# A helical minibinder on the loops of CheD 1

The surface covered by this 91-residue minibinder was made mostly of loops, in which glycines and serines lay beside hydrophobic side chains. It belongs to the probable chemoreceptor glutamine deamidase CheD 1 from Methanosarcinaceae. Every structure here was modelled and every verdict on binding is a prediction drawn from those models, not a measurement.

Target sequence: MADPGIVMVGIGDCAIARCPVKIKTSGLGSCVGVTIYDRHEKIGGLLHTMLPNIKKAGIKDNPTKFTDAGIEYLVAEIIENGGSRRKLEAKLVGGSSMFENSHMNIGERNIKSAKETLKKLGLEIIAEDTGKNYGRTIIFDTLTGDLLIKTMLRGDKVI

Starting binder sequence: DDDDDDDDDDDDDKKKIKKLEKLIDYLENKKNEFAFLKNIVVDVLKKNGKNMSDKSKKEIEDIIELLAVFINDLMPMILLAKMQLIALRKQ

The binder met the target through its second helix. At one end, binder D62 and L66 rested on target M152, and binder E65 hydrogen-bonded to target G27 and T137. In the middle, binder N72 formed hydrogen bonds to the backbone of target S26 and G27, and binder D73 to target S30. A hydrophobic stretch from binder M75 to I86 then ran across target I11, M50, L51, M104, A57, I59 and F66.

Each round made one replacement in the binder, starting from the best design so far.

## The hydrophobic stretch of the second helix

The first round made M75K, replacing a methionine that lay against the target's I11. Relative to the starting design, this was predicted to be detrimental to binding. The lysine still reached I11, but the binder shifted and its N72 lost the hydrogen bond to the backbone of target S26. Lysine's long stalk can imitate methionine, yet its charged tip needs water or a polar partner, which probably made it a poor neighbour for isoleucine.

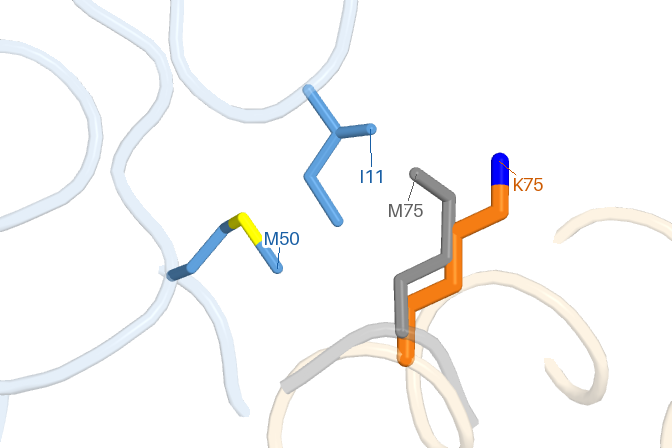
M75K is shown with target I11 and M50, with the old side chain in gray, the new one in orange and target residues in blue. Each close-up shows one of several predicted models, with close polar atoms joined by dashes; a bond that most other predictions lack is treated as absent in the text.

Next came L79R, at a leucine that sat on the target's M50 and L51. This variant's predicted grip was looser than before. The model could not place it on the target with confidence, so no new contacts could be read. A bulky, charged group was plausibly a poor substitute for leucine on two hydrophobic side chains.

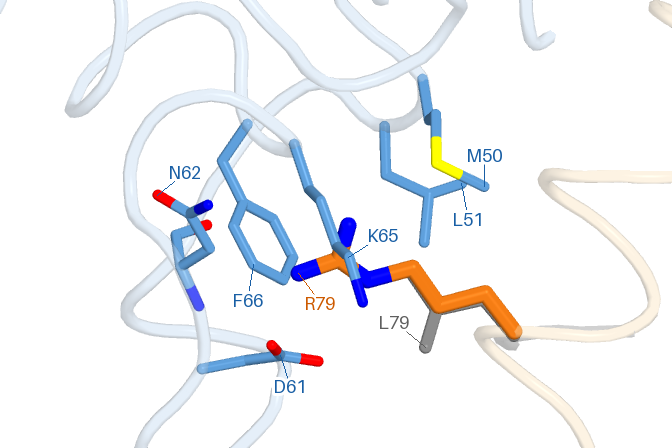
L79R is shown laid onto the earlier design's pose, among target M50, L51, D61, N62, K65 and F66.

M77Y put an aromatic ring in place of a methionine that only grazed the target's M104 and I106. The variant was expected to match the starting design in affinity. The tyrosine settled against target F99, M104 and I106, and binder L80 gained contact with target L51. There was evidently room for a ring, but the added packing brought no clear benefit, and methionine stayed.

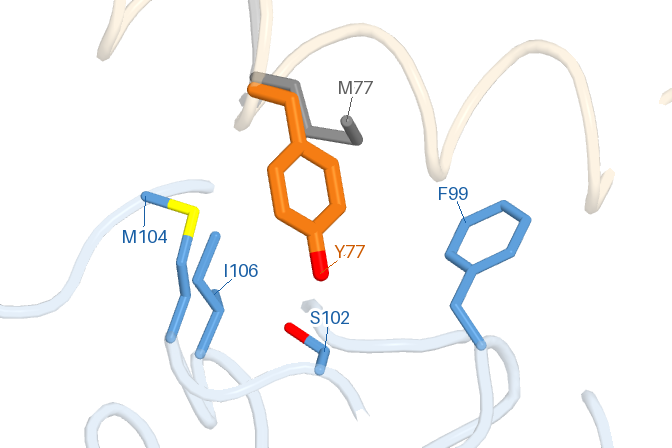
M77Y is shown with target F99, S102, M104 and I106.

L79N returned to the leucine on the target's M50 and L51, this time with a polar, uncharged side chain of similar size. Predicted affinity decreased against the starting design. The asparagine held no consistent contact with the target, and the binder adopted a different pose. Since both arginine and asparagine fared worse, the likely need here was for a hydrophobic surface, beyond simply avoiding bulk or charge.

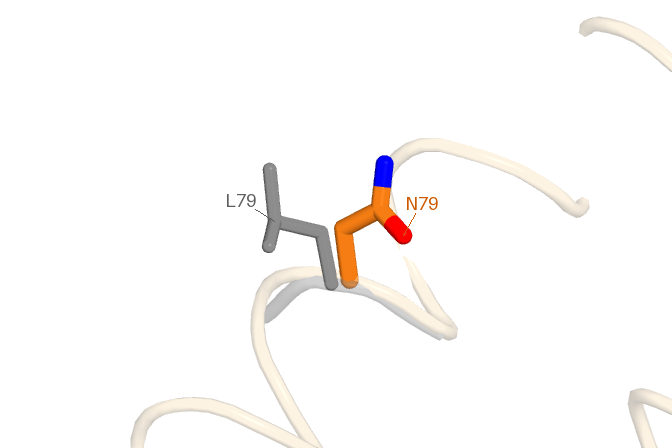
L79N is shown with the old binder laid onto the new pose, with no target residue near enough to draw.

## The margins of the interface

D62Y replaced an aspartate that leaned on the target's M152, at one end of the contact area. The replacement was predicted to be neutral for binding. Tyrosine kept M152 and also reached target L153. Contacts at a rim often remain partly exposed to water, which may explain why extending this one mattered little. The starting design remained the best so far.

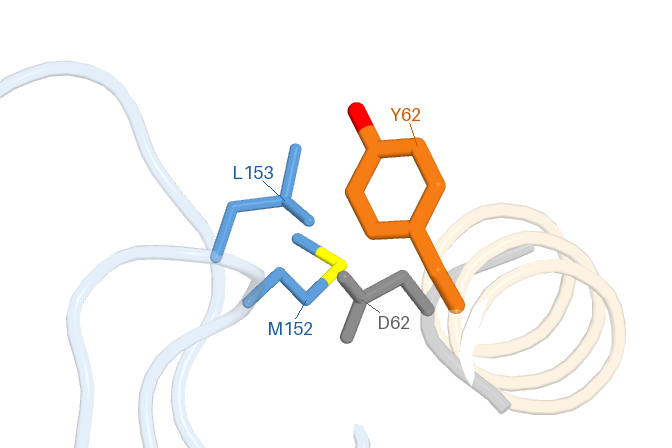
D62Y is shown beside target M152 and L153.

A81T changed an alanine that had no lasting contact with the target. The variant's modelled grip was tighter than before, and it became the best design so far. The threonine itself only brushed target M104. Elsewhere, however, binder V69 gained contact with target G135, and binder D73 and M77 with target F99. The benefit may have been indirect, coming from a subtle change in how the helix was seated.

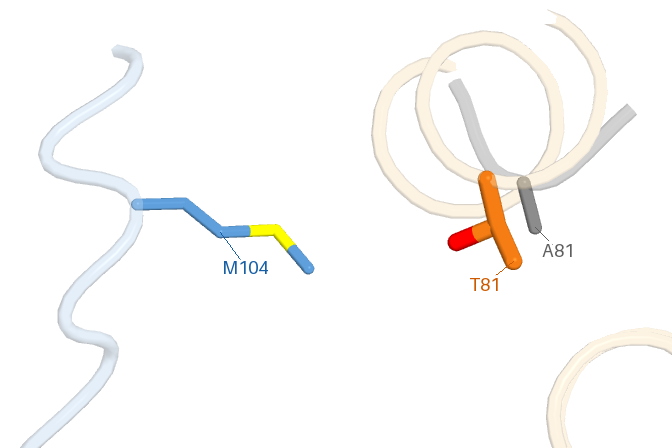
A81T is shown next to target M104.

A68L, made on the design carrying T81, enlarged an alanine that just skimmed the target's G27. The binder was predicted to gain affinity over the best design so far, and L68 was carried forward. The leucine lay across both S26 and G27 of the target. Glycine has no side chain and leaves its backbone accessible, so leucine probably covered a surface that alanine was too short to reach fully.

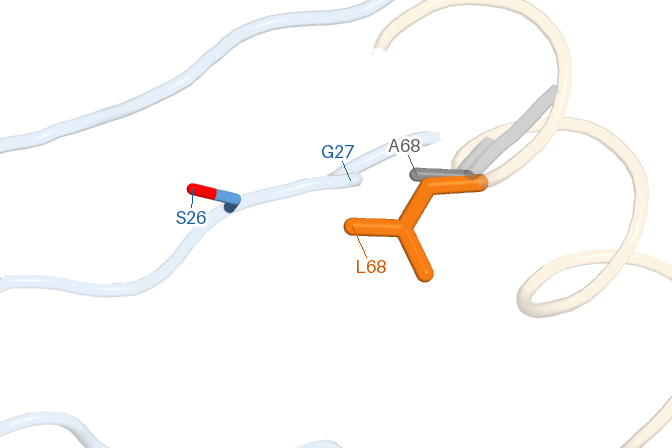
A68L is shown with target S26 and G27.

## The centre of the interface and positions farther out

P76R replaced a proline in the middle of the second helix, where it touched the target's I11, M50, L51 and I106. Predicted affinity fell sharply relative to the best design so far. The binder took a different pose, in which the arginine lay against target M98 and hydrogen-bonded to its backbone. The original hydrophobic site probably had neither room for so long a side chain nor a partner for its charge.

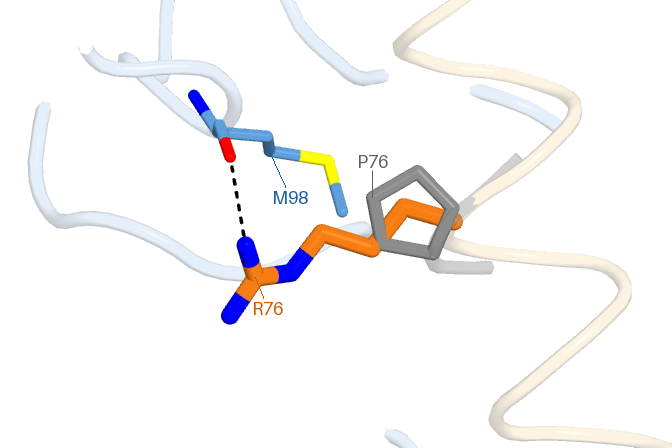
P76R is shown with target M98, with the old binder laid onto the new pose.

L23I altered a leucine in the binder's first helix that made no regular contact with the target. It was predicted to be neutral for binding and was not kept. Isoleucine made no regular contact either, and an exchange between similar hydrophobic residues presumably changed little that the target could sense.

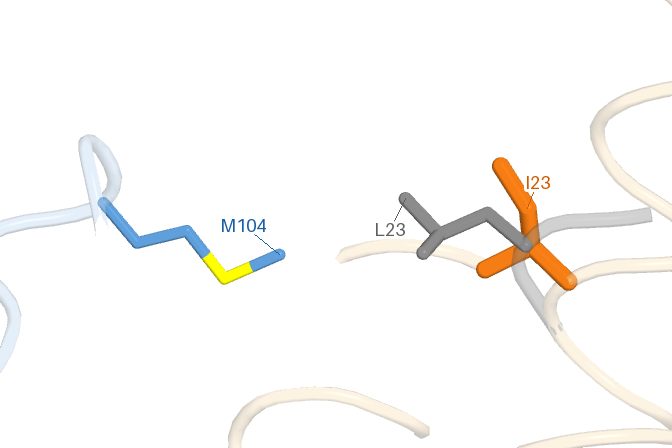
L23I is shown with target M104.

P76A revisited the proline amid the target's I11, M50, L51 and I106. The variant's computed grip was tighter than before, and A76 joined L68 and T81 in the best design so far. Alanine kept only the contact with target M50, so more packing could not be the explanation. Proline lacks the backbone NH needed for a helical hydrogen bond and tends to bend a helix, whereas alanine favours helices. The small side chain may have relieved strain while letting the helix sit close to the target.

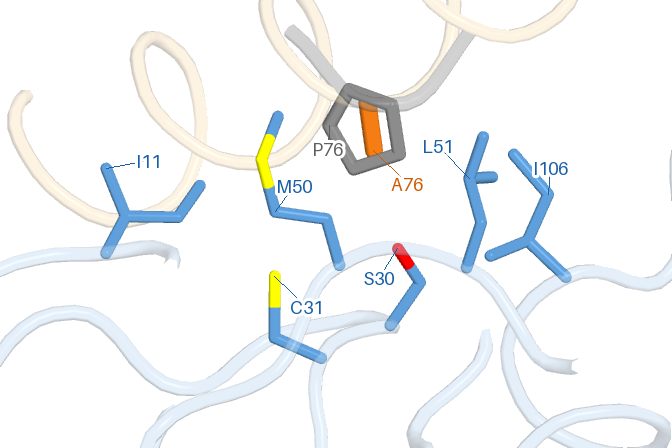
P76A is shown among target I11, S30, C31, M50, L51 and I106.

K90R changed a lysine near the binder's C-terminus that hydrogen-bonded to the backbone of the target's G58. Modelled affinity was on a par with the best design so far. Arginine preserved the bond and added some packing on G58. Both side chains are long, positive hydrogen-bond donors, so they probably did the same job, and lysine stayed.

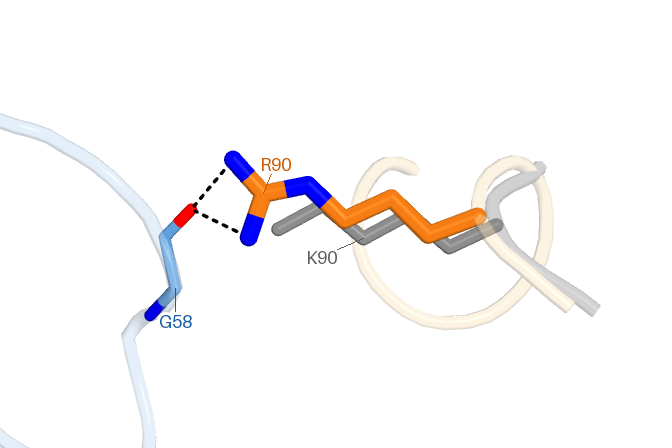
K90R is shown with target G58.

A76I placed a larger hydrophobic side chain where the new alanine touched the target's M50. Against the best design so far, predicted affinity decreased steeply, even though isoleucine contacted target I11, C31, M50 and L51. Its bulk, branching right beside the backbone, probably crowded the site. With alanine ahead of proline, and arginine and isoleucine each causing a large predicted loss, this position appeared to need a small residue more than it needed extra contacts.

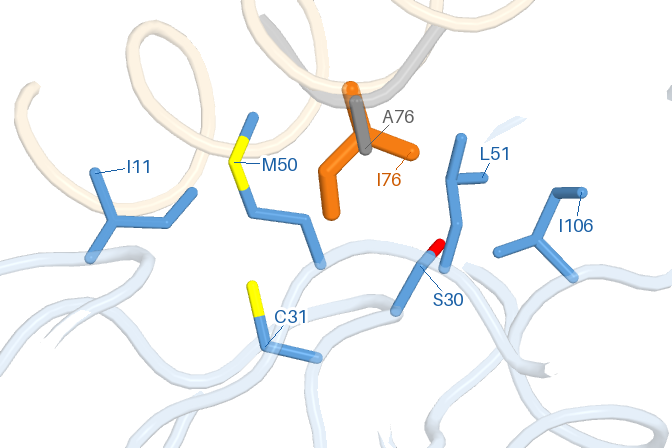
A76I is shown among target I11, S30, C31, M50, L51 and I106.

D5E lengthened an aspartate in the binder's acidic N-terminal tail, which had no persistent contact with the target. The replacement was expected to be neutral for binding. Glutamate kept the same charge and likewise stayed clear of the target, so it had little apparent means of affecting the interface. It was not carried forward.

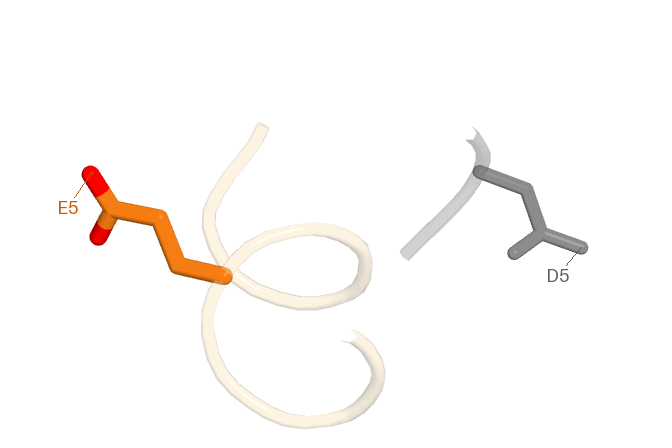
D5E is shown with the old binder laid onto the new pose, with no target residue close enough to appear.

## Around the target's I59, L51 and F99

M83I replaced a methionine nestled against the target's L51, A57 and F66. The predicted grip was no tighter or looser than before. Isoleucine kept F66 and exchanged the other two contacts for target I59. This patch seemed to accept hydrophobic side chains of either shape, and methionine was retained.

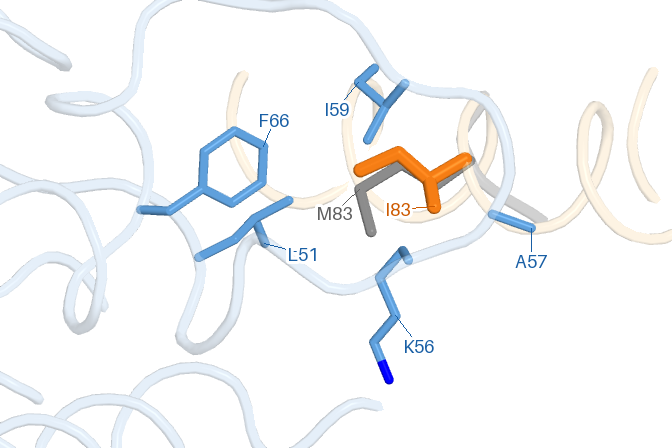
M83I is shown with target L51, K56, A57, I59 and F66.

I86A trimmed an isoleucine that rested on the target's I59. The variant was computed to equal the best design so far in affinity. Alanine made only glancing contact with I59, which suggested that the original packing at this outlying position contributed little. Isoleucine remained in place.

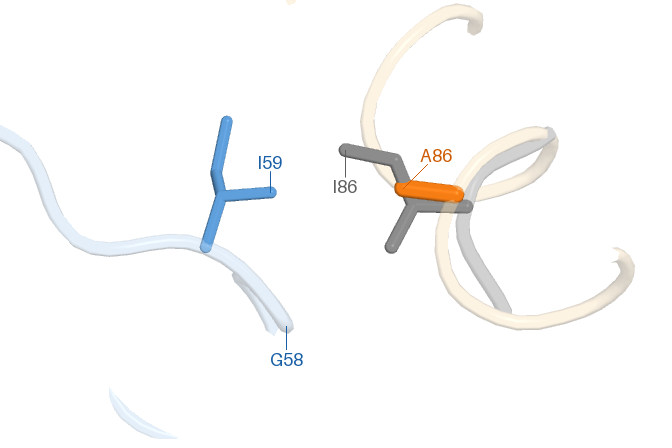
I86A is shown beside target G58 and I59.

L80E introduced a negative charge at a leucine that touched the target's L51, M104 and I106. Predicted affinity was maintained relative to the best design so far. Glutamate still lay on L51 and formed a salt bridge with target R109, which may have offset the lost hydrophobic contacts. Unlike the lysine at binder position 75, this charge found an opposite charge to pair with. With no net gain, leucine stayed.

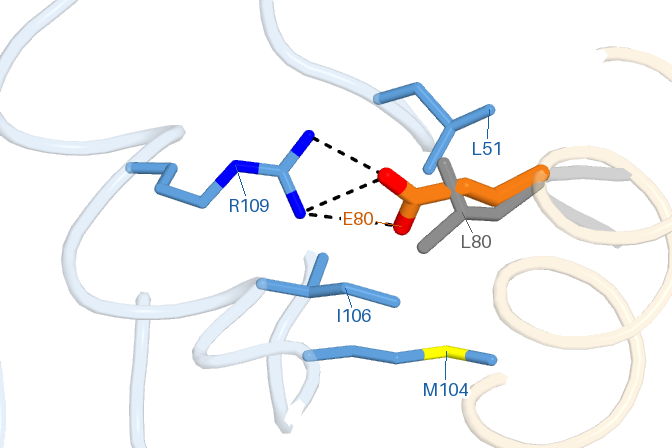
L80E is shown with target L51, M104, I106 and R109.

L74V shortened a leucine that lay against the target's F99. It was predicted to be neutral for binding and was not adopted. Valine no longer kept contact with the target. Binder F70, D73 and M77 also touched F99 in the best design so far, so leucine's share may have been dispensable.

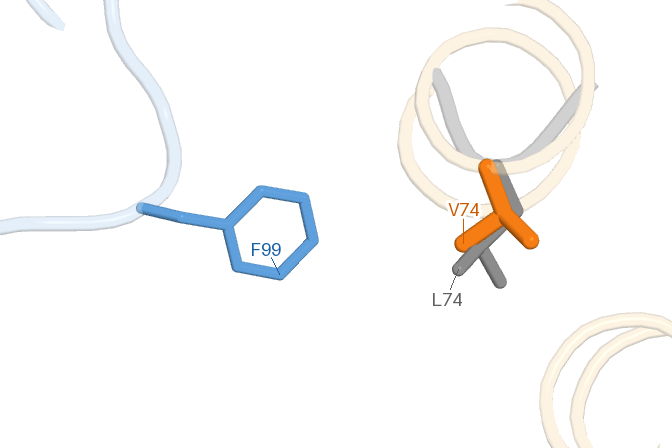
L74V is shown with target F99.

## The assembled interface

The best design overall carried A68L/P76A/A81T. It was predicted to bind far better than the starting design, and its interface was modelled with confidence.

Final binder sequence: DDDDDDDDDDDDDKKKIKKLEKLIDYLENKKNEFAFLKNIVVDVLKKNGKNMSDKSKKEIEDIIELLLVFINDLMAMILLTKMQLIALRKQ

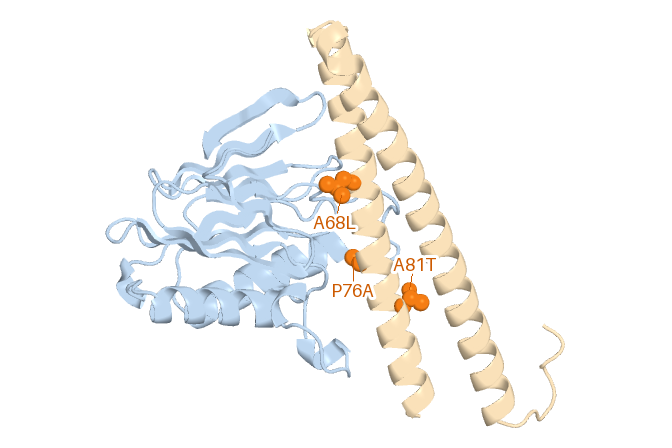
The whole final complex is shown with the target in pale blue, the binder in pale orange and the side chains that differ from the start as orange spheres.

For this target, the predictions favoured one long helix with a closely fitted hydrophobic centre. On the binder, they preferred leucine at 79 against target M50 and L51, methionine over lysine at 75 against target I11, and a small, helix-friendly alanine at 76 beside target M50. Leucine at 68 suited the target's S26 and G27, and threonine at 81 helped, probably indirectly.

Around that centre, binder E65, N72 and D73 hydrogen-bonded to target T137, G27 and S30, respectively, while binder L66, V69 and F70 covered target M152, L28, M98 and F99. These residues were never replaced, so their importance rests on their modelled contacts alone. Binder positions 62, 74, 77, 80, 83, 86 and 90 each tolerated the one alternative tried, including a charge at 80 that paired with target R109.

The predictions argued against polar or charged side chains at 79, a positive charge at 75 and, most strongly, bulk at 76. They also gave no reason to add contacts for their own sake, since extra packing at 62 and 77 made no clear difference, and the favoured residue at 76 touched less of the target than the proline it replaced.